Biochemist: The target is a DUF3077 domain-containing protein from Pseudomonas, possibly just one domain of it: MKLKTTGVATFACDTPKGKVELLRVMPGLAAEEVLQDVVKMLSCMTELTRRAMARPDDVEVLMRSGYYLNGMAKALVEDLLLGLHGESGATAH

The starting binder is a nanobody: DVQLVESGGGLVQPGGSLRLSCAASESISNYLFLAWYRQGPGEQRELVAVIYKNGRTNYADSVKGRFTISRDNAKNMVYLLMSNLRPEDTAVYYCNRDGQKPWGQGTQVTVSS

Backbone model:
Amino acid sequence: MKLKTTGVATFACDTPKGKVELLRVMPGLAAEEVLQDVVKMLSCMTELTRRAMARPDDVEVLMRSGYYLNGMAKALVEDLLLGLHGESGATAH
Amino acid sequence: DVQLVESGGGLVQPGGSLRLSCAASESISNYLFLAWYRQGPGEQRELVAVIYKNGRTNYADSVKGRFTISRDNAKNMVYLLMSNLRPEDTAVYYCNRDGQKPWGQGTQVTVSS
């Protein structure tokens, strides 16, 4: 069985009017490719955080960028977890 | 080993309503998510609805606007309120936490005239 995204999970973004479901995971994406992109997002977040600590004048833009990357990465992983079927006989599909 | 028990299924006419219940034998407050899945005849199990730890919900497009997932942490219960039921909603419905095994027996919902 190859795990794919369900397309149900969303990134809920904070706005002055409350949380808005800004982005939805597209269904049917291969888990391997999604996880590779998540690793890239996490690597970017590490670098953005490091630069924000070193650059007081840029902290807001760097942390805002990390906020969006974190939201997207979290939604992708949540969607993959939702897609785990858990059947012991999954190969019998 | 099953920690979650589904109930509330039955036979219902198209357009009808049912409320499914999922009883947990332990506190559900720390689960990442609780979700309802369904498996129709000859089909793969599919996600229907999810409620997250923080109370947010998401739904499959096929049920959005008709189904409502909710939880009661004090009673360790998760519910799926199904309205305006259609024949294609016929399936065994399963409650699950965090995508973990084992799955319960499920509860059968049959929508037929």

Numbering each chain sequentially, rather than by an antibody scheme, how does the binder sit?

Structural biologist: Its F33, Y37, L47 and V50 gather around L82 on a target helix, while its R45 and W103 meet target H85 farther along. In CDR2, R56 and N58 hydrogen-bond to T10 on a target strand. These structures and all the binding effects, however plausible, are predictions rather than measurements.

Biochemist: Binder Y52, in CDR2, rests against target E78. Does the nanobody bind better with Y52W?

Structural biologist: Yes, it is predicted to bind better, and this mutant becomes the baseline. W52 keeps the E78 contact and also reaches target L82. The larger ring probably covers more of that hydrophobic side chain, outweighing binder R56's lost contacts with target A12 and E21.

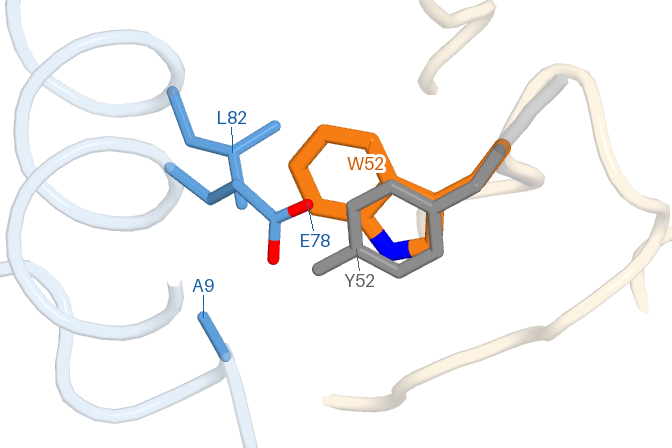
Y52W beside target A9, E78 and L82, with the old side chain gray, the new one orange and target residues blue. Only one of the repeated predictions is pictured each time, with dashes for its possible hydrogen bonds; the text follows the consensus of the predictions, so the two can differ.

Biochemist: Binder R56 now hydrogen-bonds to the target's T10 backbone and forms a salt bridge with E78, near the like-charged K74. What is the impact of R56S?

Structural biologist: Predicted binding strength decreases sharply. No reliable bound arrangement emerges, but serine is presumably too short to span strand and helix, and it has no charge to offer E78.

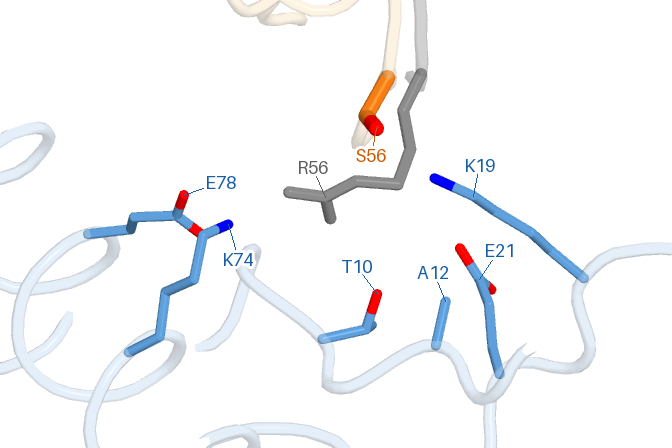
R56S with target T10, A12, E21, K74 and E78.

Biochemist: Binder Y59 in CDR2 grazes target V8, while L34, N54 and N96, one in each CDR, have no steady partner. Which way does binding move with L34V/N54D/Y59T/N96T?

Structural biologist: Upward: predicted binding improves, and all four changes join the baseline. The new residues make no firmer contacts themselves, but binder W52 gains target A9, R56 regains target A12, and N58 adds a hydrogen bond to target E21. The benefit may be indirect, and no single change can take the credit.

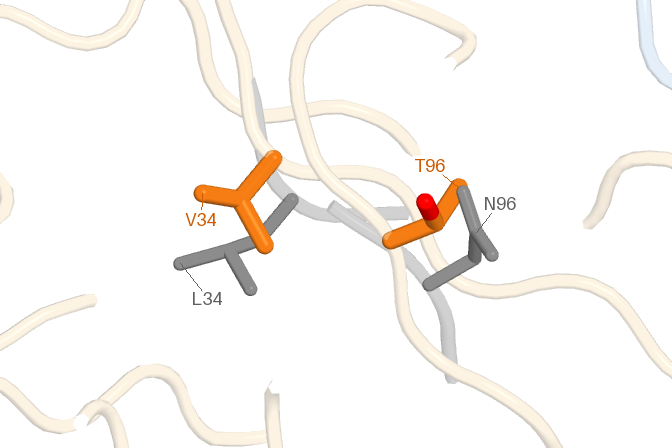
N96T and L34V, with no target residue close enough to draw.

Biochemist: Binder V50 lies against target L82, and N58 meets target V8, T10 and E21. Binder A35 brushes L82, and G99 brushes target L81 and L84. Is A35F/V50T/N58G/G99N a downgrade?

Structural biologist: Yes, a large predicted downgrade, with no dependable placement on the target. Glycine removes N58's hydrogen-bonding side chain and threonine puts a polar group beside a leucine. Either could hurt, as could the other changes.

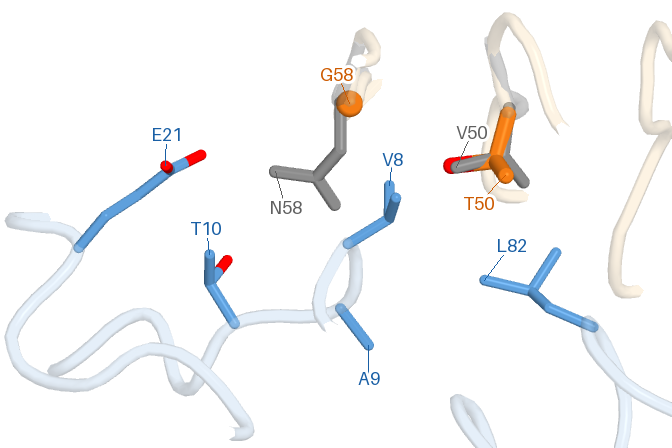
N58G and V50T laid onto the earlier design's pose, near target V8, T10, E21 and L82.

Biochemist: Does A35S alone, at that light CDR1 contact with target L82, make a better binder?

Structural biologist: No, it is predicted to bind worse. Serine skims L82 just as alanine does, so the contacts don't explain the loss. A hydroxyl may be poorly suited to these nonpolar surroundings.

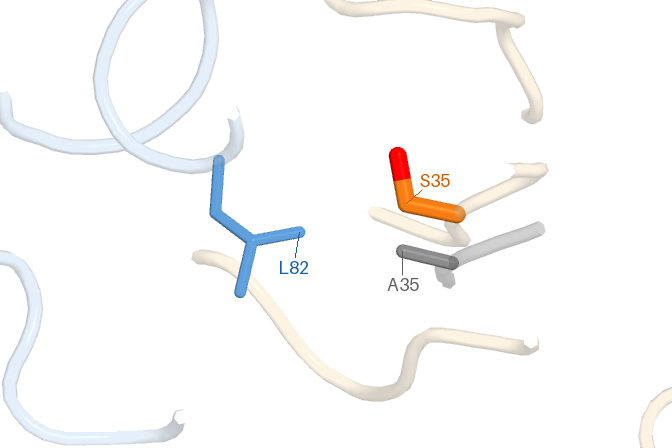
A35S beside target L82.

Biochemist: In CDR1, L32 grazes target L81, and F33 leans on L81 and L82. What does L32F/F33N/V50M/N58H do, given that it also alters V50 against the target helix and N58 against the strand?

Structural biologist: Computed binding strength falls steeply, and the mutant has no trustworthy pose. Losing F33's aromatic cover over the leucines is one plausible cause, though it can't be separated from the rest.

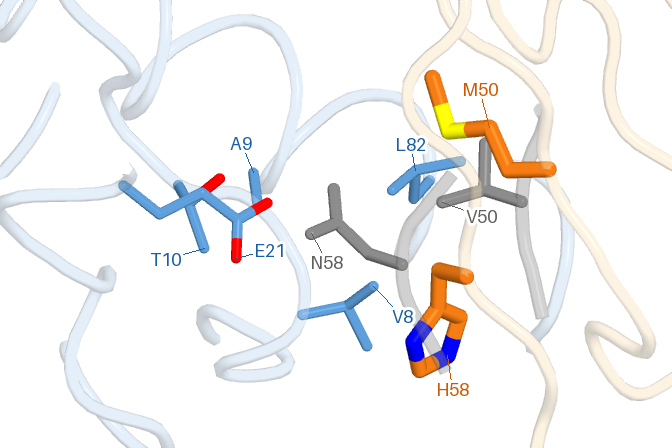
N58H and V50M with target V8, T10, E21 and L82.

Biochemist: Binder N58 touches target V8 and hydrogen-bonds to T10 and E21. In which direction does N58R take binding?

Structural biologist: Neither: predicted binding is about the same, so the baseline keeps asparagine. Arginine lies against V8 and T10 and bonds to the V8 backbone, but approaches the positive target R24. The binder shifts, gaining contacts that include a backbone bond from its L47 to target E87, while its W52 leaves target L82 and its D61 loses a salt bridge to R24. Gains and losses seem to cancel.

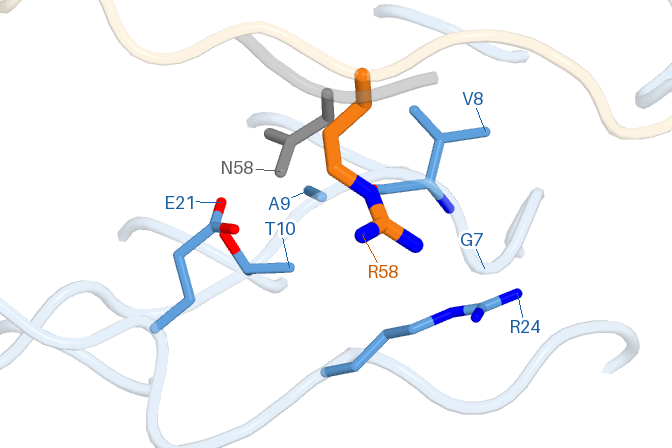
N58R with target V8, T10, E21 and R24.

Biochemist: In this baseline, binder R56 rests on target A12, close to K74. Should R56Y count as a downgrade?

Structural biologist: Yes, a severe one in the predictions, leaving no convincing complex. Since tyrosine fails as serine does, bulk alone seems insufficient. Arginine's flexible reach and charge may suit the nearby target acids E21 and E78.

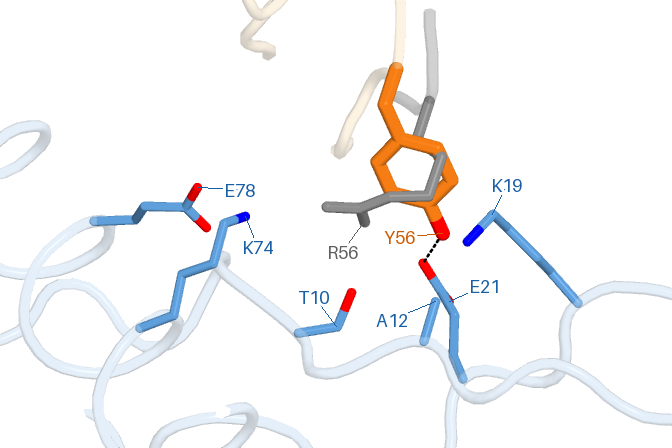
R56Y with target A12, E21, K74 and E78.

Biochemist: Binder W52 contacts target A9, E78 and L82, R56 sits on target A12, and the binder's T59 and G99 make only glancing contact. Is binding better with W52L/R56K/T59V/G99N?

Structural biologist: No, it is expected to be far worse, and the binder's position becomes uncertain. Lysine keeps the charge but lacks arginine's broad hydrogen-bonding tip, and leucine offers less surface than tryptophan. This mutant can't tell us whether lysine alone would be tolerated.

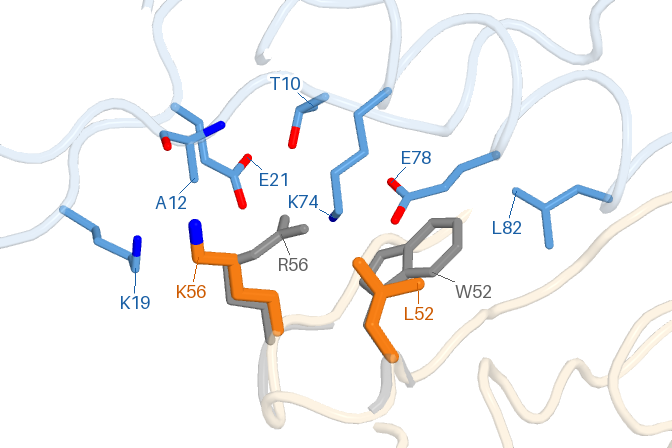
R56K and W52L laid onto the earlier design's pose, near target A12, E21, E78 and L82.

Biochemist: F33I/V50L/R56Q/T59M replaces two binder residues on target L82, along with the arginine on A12 and the threonine skirting V8. How is binding strength affected?

Structural biologist: It drops greatly in the predictions, with no clear pose to inspect. Reshaping the surface around L82 may spoil the fit even though it stays hydrophobic, and glutamine removes R56's charge.

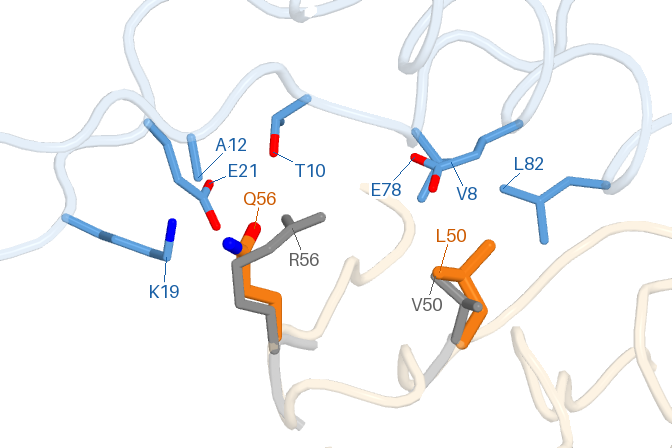
R56Q and V50L laid onto the earlier design's pose, near target A12, E21, E78 and L82.

Biochemist: And which way does binding go with just V50Y, at that CDR2 contact with target L82?

Structural biologist: Downward: modelled binding deteriorates badly, and no credible docking remains. Valine shares L82 with several binder neighbours, so there is probably too little room for a tyrosine ring.

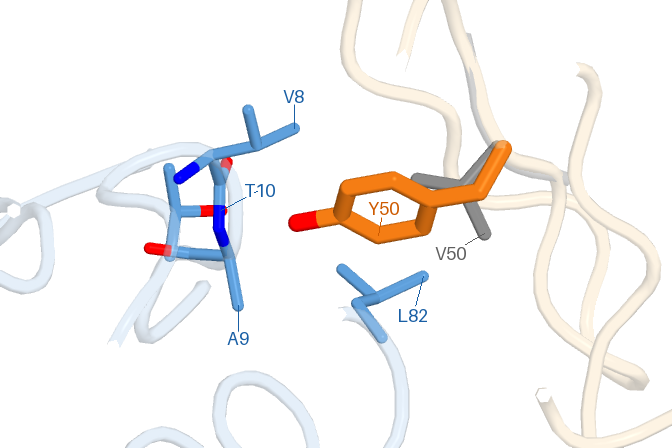
V50Y laid onto the earlier design's pose, near target V8, A9, T10 and L82.

Biochemist: Binder L32 only brushes target L81. Is L32F by itself a step down from the baseline?

Structural biologist: Yes, a predicted downgrade. The ring grazes target E78 and L81 without settling on either, while binder W52 and R56 lose target A9 and A12, respectively. The extra bulk may disturb CDR2 for little return.

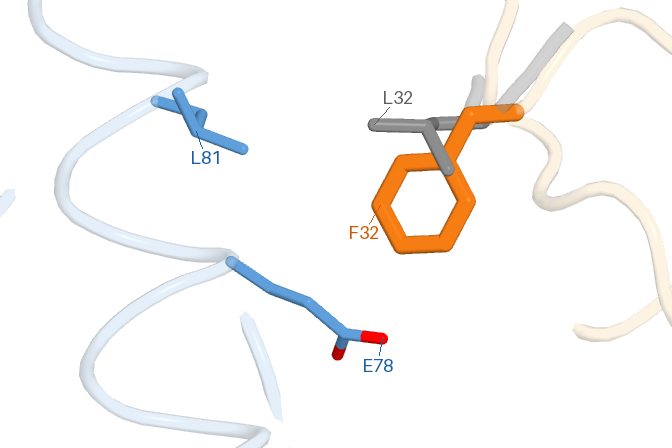
L32F beside target E78 and L81.

Biochemist: Binder D98, in CDR3, also only brushes target L81. Does the nanobody bind better with D98P?

Structural biologist: Yes, far better by prediction, and this becomes the baseline. Proline itself just grazes target H85, but the pose shifts. Binder F33 trades target L81 for H85, and framework R45 gains hydrogen bonds to the target backbone at G86 and G89, although W52 and R56 let go of target A9 and A12. Proline may stiffen CDR3 in a favorable shape, and removing aspartate's charge could also help.

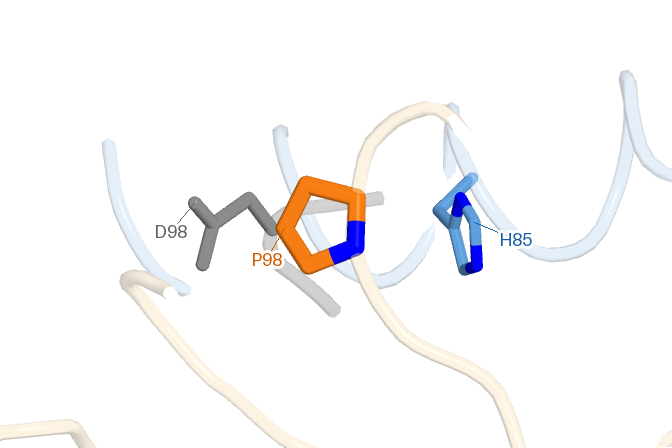
D98P beside target H85.

Biochemist: Binder N58 now lies against target V8 and A9, still hydrogen-bonded to T10 and E21. What effect does N58K have?

Structural biologist: Predicted binding strength decreases greatly. Lysine touches V8 and T10 and forms a salt bridge with E21, but the T10 hydrogen bond disappears. So does a salt bridge that the baseline now has between binder D54 and target K74. A new charge pair apparently cannot replace the short amide's fit.

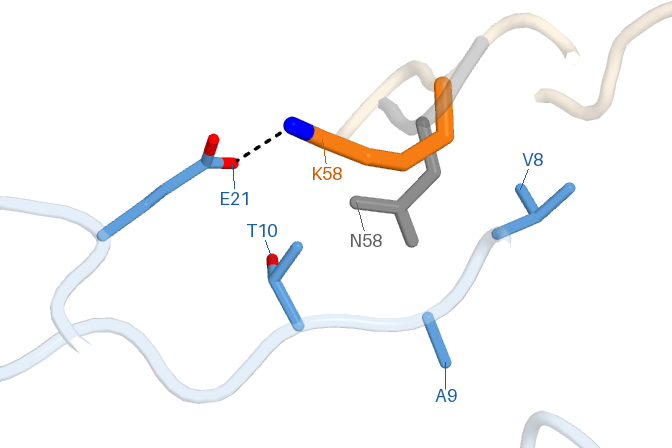
N58K with target V8, A9, T10 and E21.

Biochemist: Binder R56 currently pairs with target E78, and T96 hydrogen-bonds to target H85. Binder L32 and G99 lightly touch L81 and H85, respectively. Where does L32F/R56G/T96I/G99L take binding?

Structural biologist: Far downward in the predictions, without a well-defined complex. Glycine cannot make the salt bridge, and isoleucine lacks threonine's hydroxyl. Both losses may contribute, alongside L32F, which is unfavorable alone in the earlier baseline.

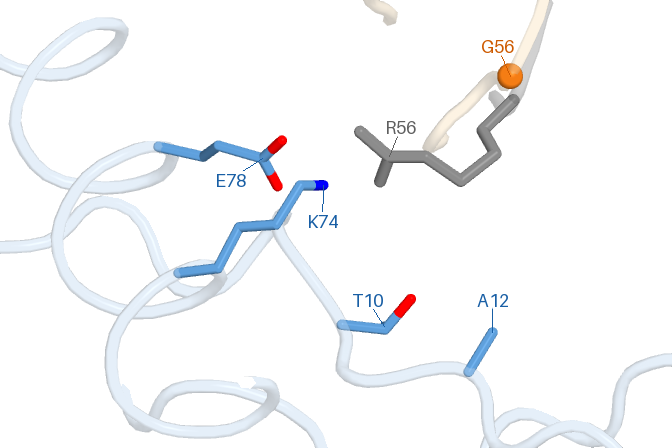
R56G with target T10, A12, K74 and E78.

Biochemist: Binder W52 covers target E78 and L82, D54 pairs with target K74, and the binder's L32 and P98 skim L81 and H85. Would L32T/W52P/D54Q/P98A be a downgrade?

Structural biologist: Yes, a major computed downgrade, and the new contacts can't be placed reliably. The mutant gives up an aromatic surface, a salt bridge and the CDR3 proline together, while a new proline may distort CDR2.

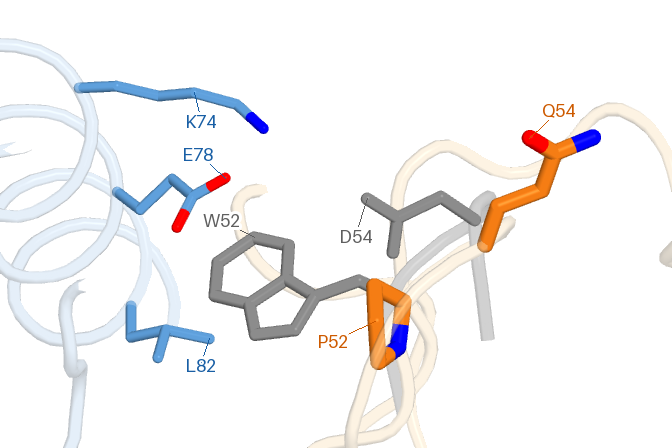
W52P and D54Q laid onto the earlier design's pose, near target K74, E78 and L82.

Biochemist: Which design comes out best overall?

Structural biologist: The one carrying L34V/Y52W/N54D/Y59T/N96T/D98P, which has a confidently modelled interface and is predicted to bind far better than the start: DVQLVESGGGLVQPGGSLRLSCAASESISNYLFVAWYRQGPGEQRELVAVIWKDGRTNTADSVKGRFTISRDNAKNMVYLLMSNLRPEDTAVYYCTRPGQKPWGQGTQVTVSS

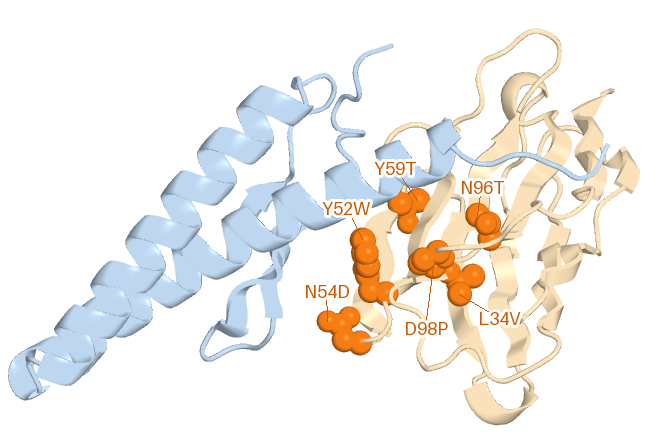
The whole final complex, with the target pale blue, the binder pale orange and side chains that differ from the start as orange spheres.

Biochemist: So what does this target want from a binder?

Structural biologist: The predictions favor a fitted hydrophobic surface around target L82, built from the binder's aromatic F33 and W52, its L47 and a compact V50. Beside it, they favor arginine at binder position 56 near target E78, and asparagine at 58 for target T10 and E21, although arginine there does about as well. Binder D54 and D61 supply acids for target K74 and R24.

Proline is favored at binder position 98, apparently helping the binder engage the target from H85 to A92. That stretch is held by binder residues including Y37, R45, T96 and W103, though none of these is tested alone.

The predictions argue against replacing the binder's R56, and against tyrosine at 50, phenylalanine at 32, serine at 35 or lysine at 58.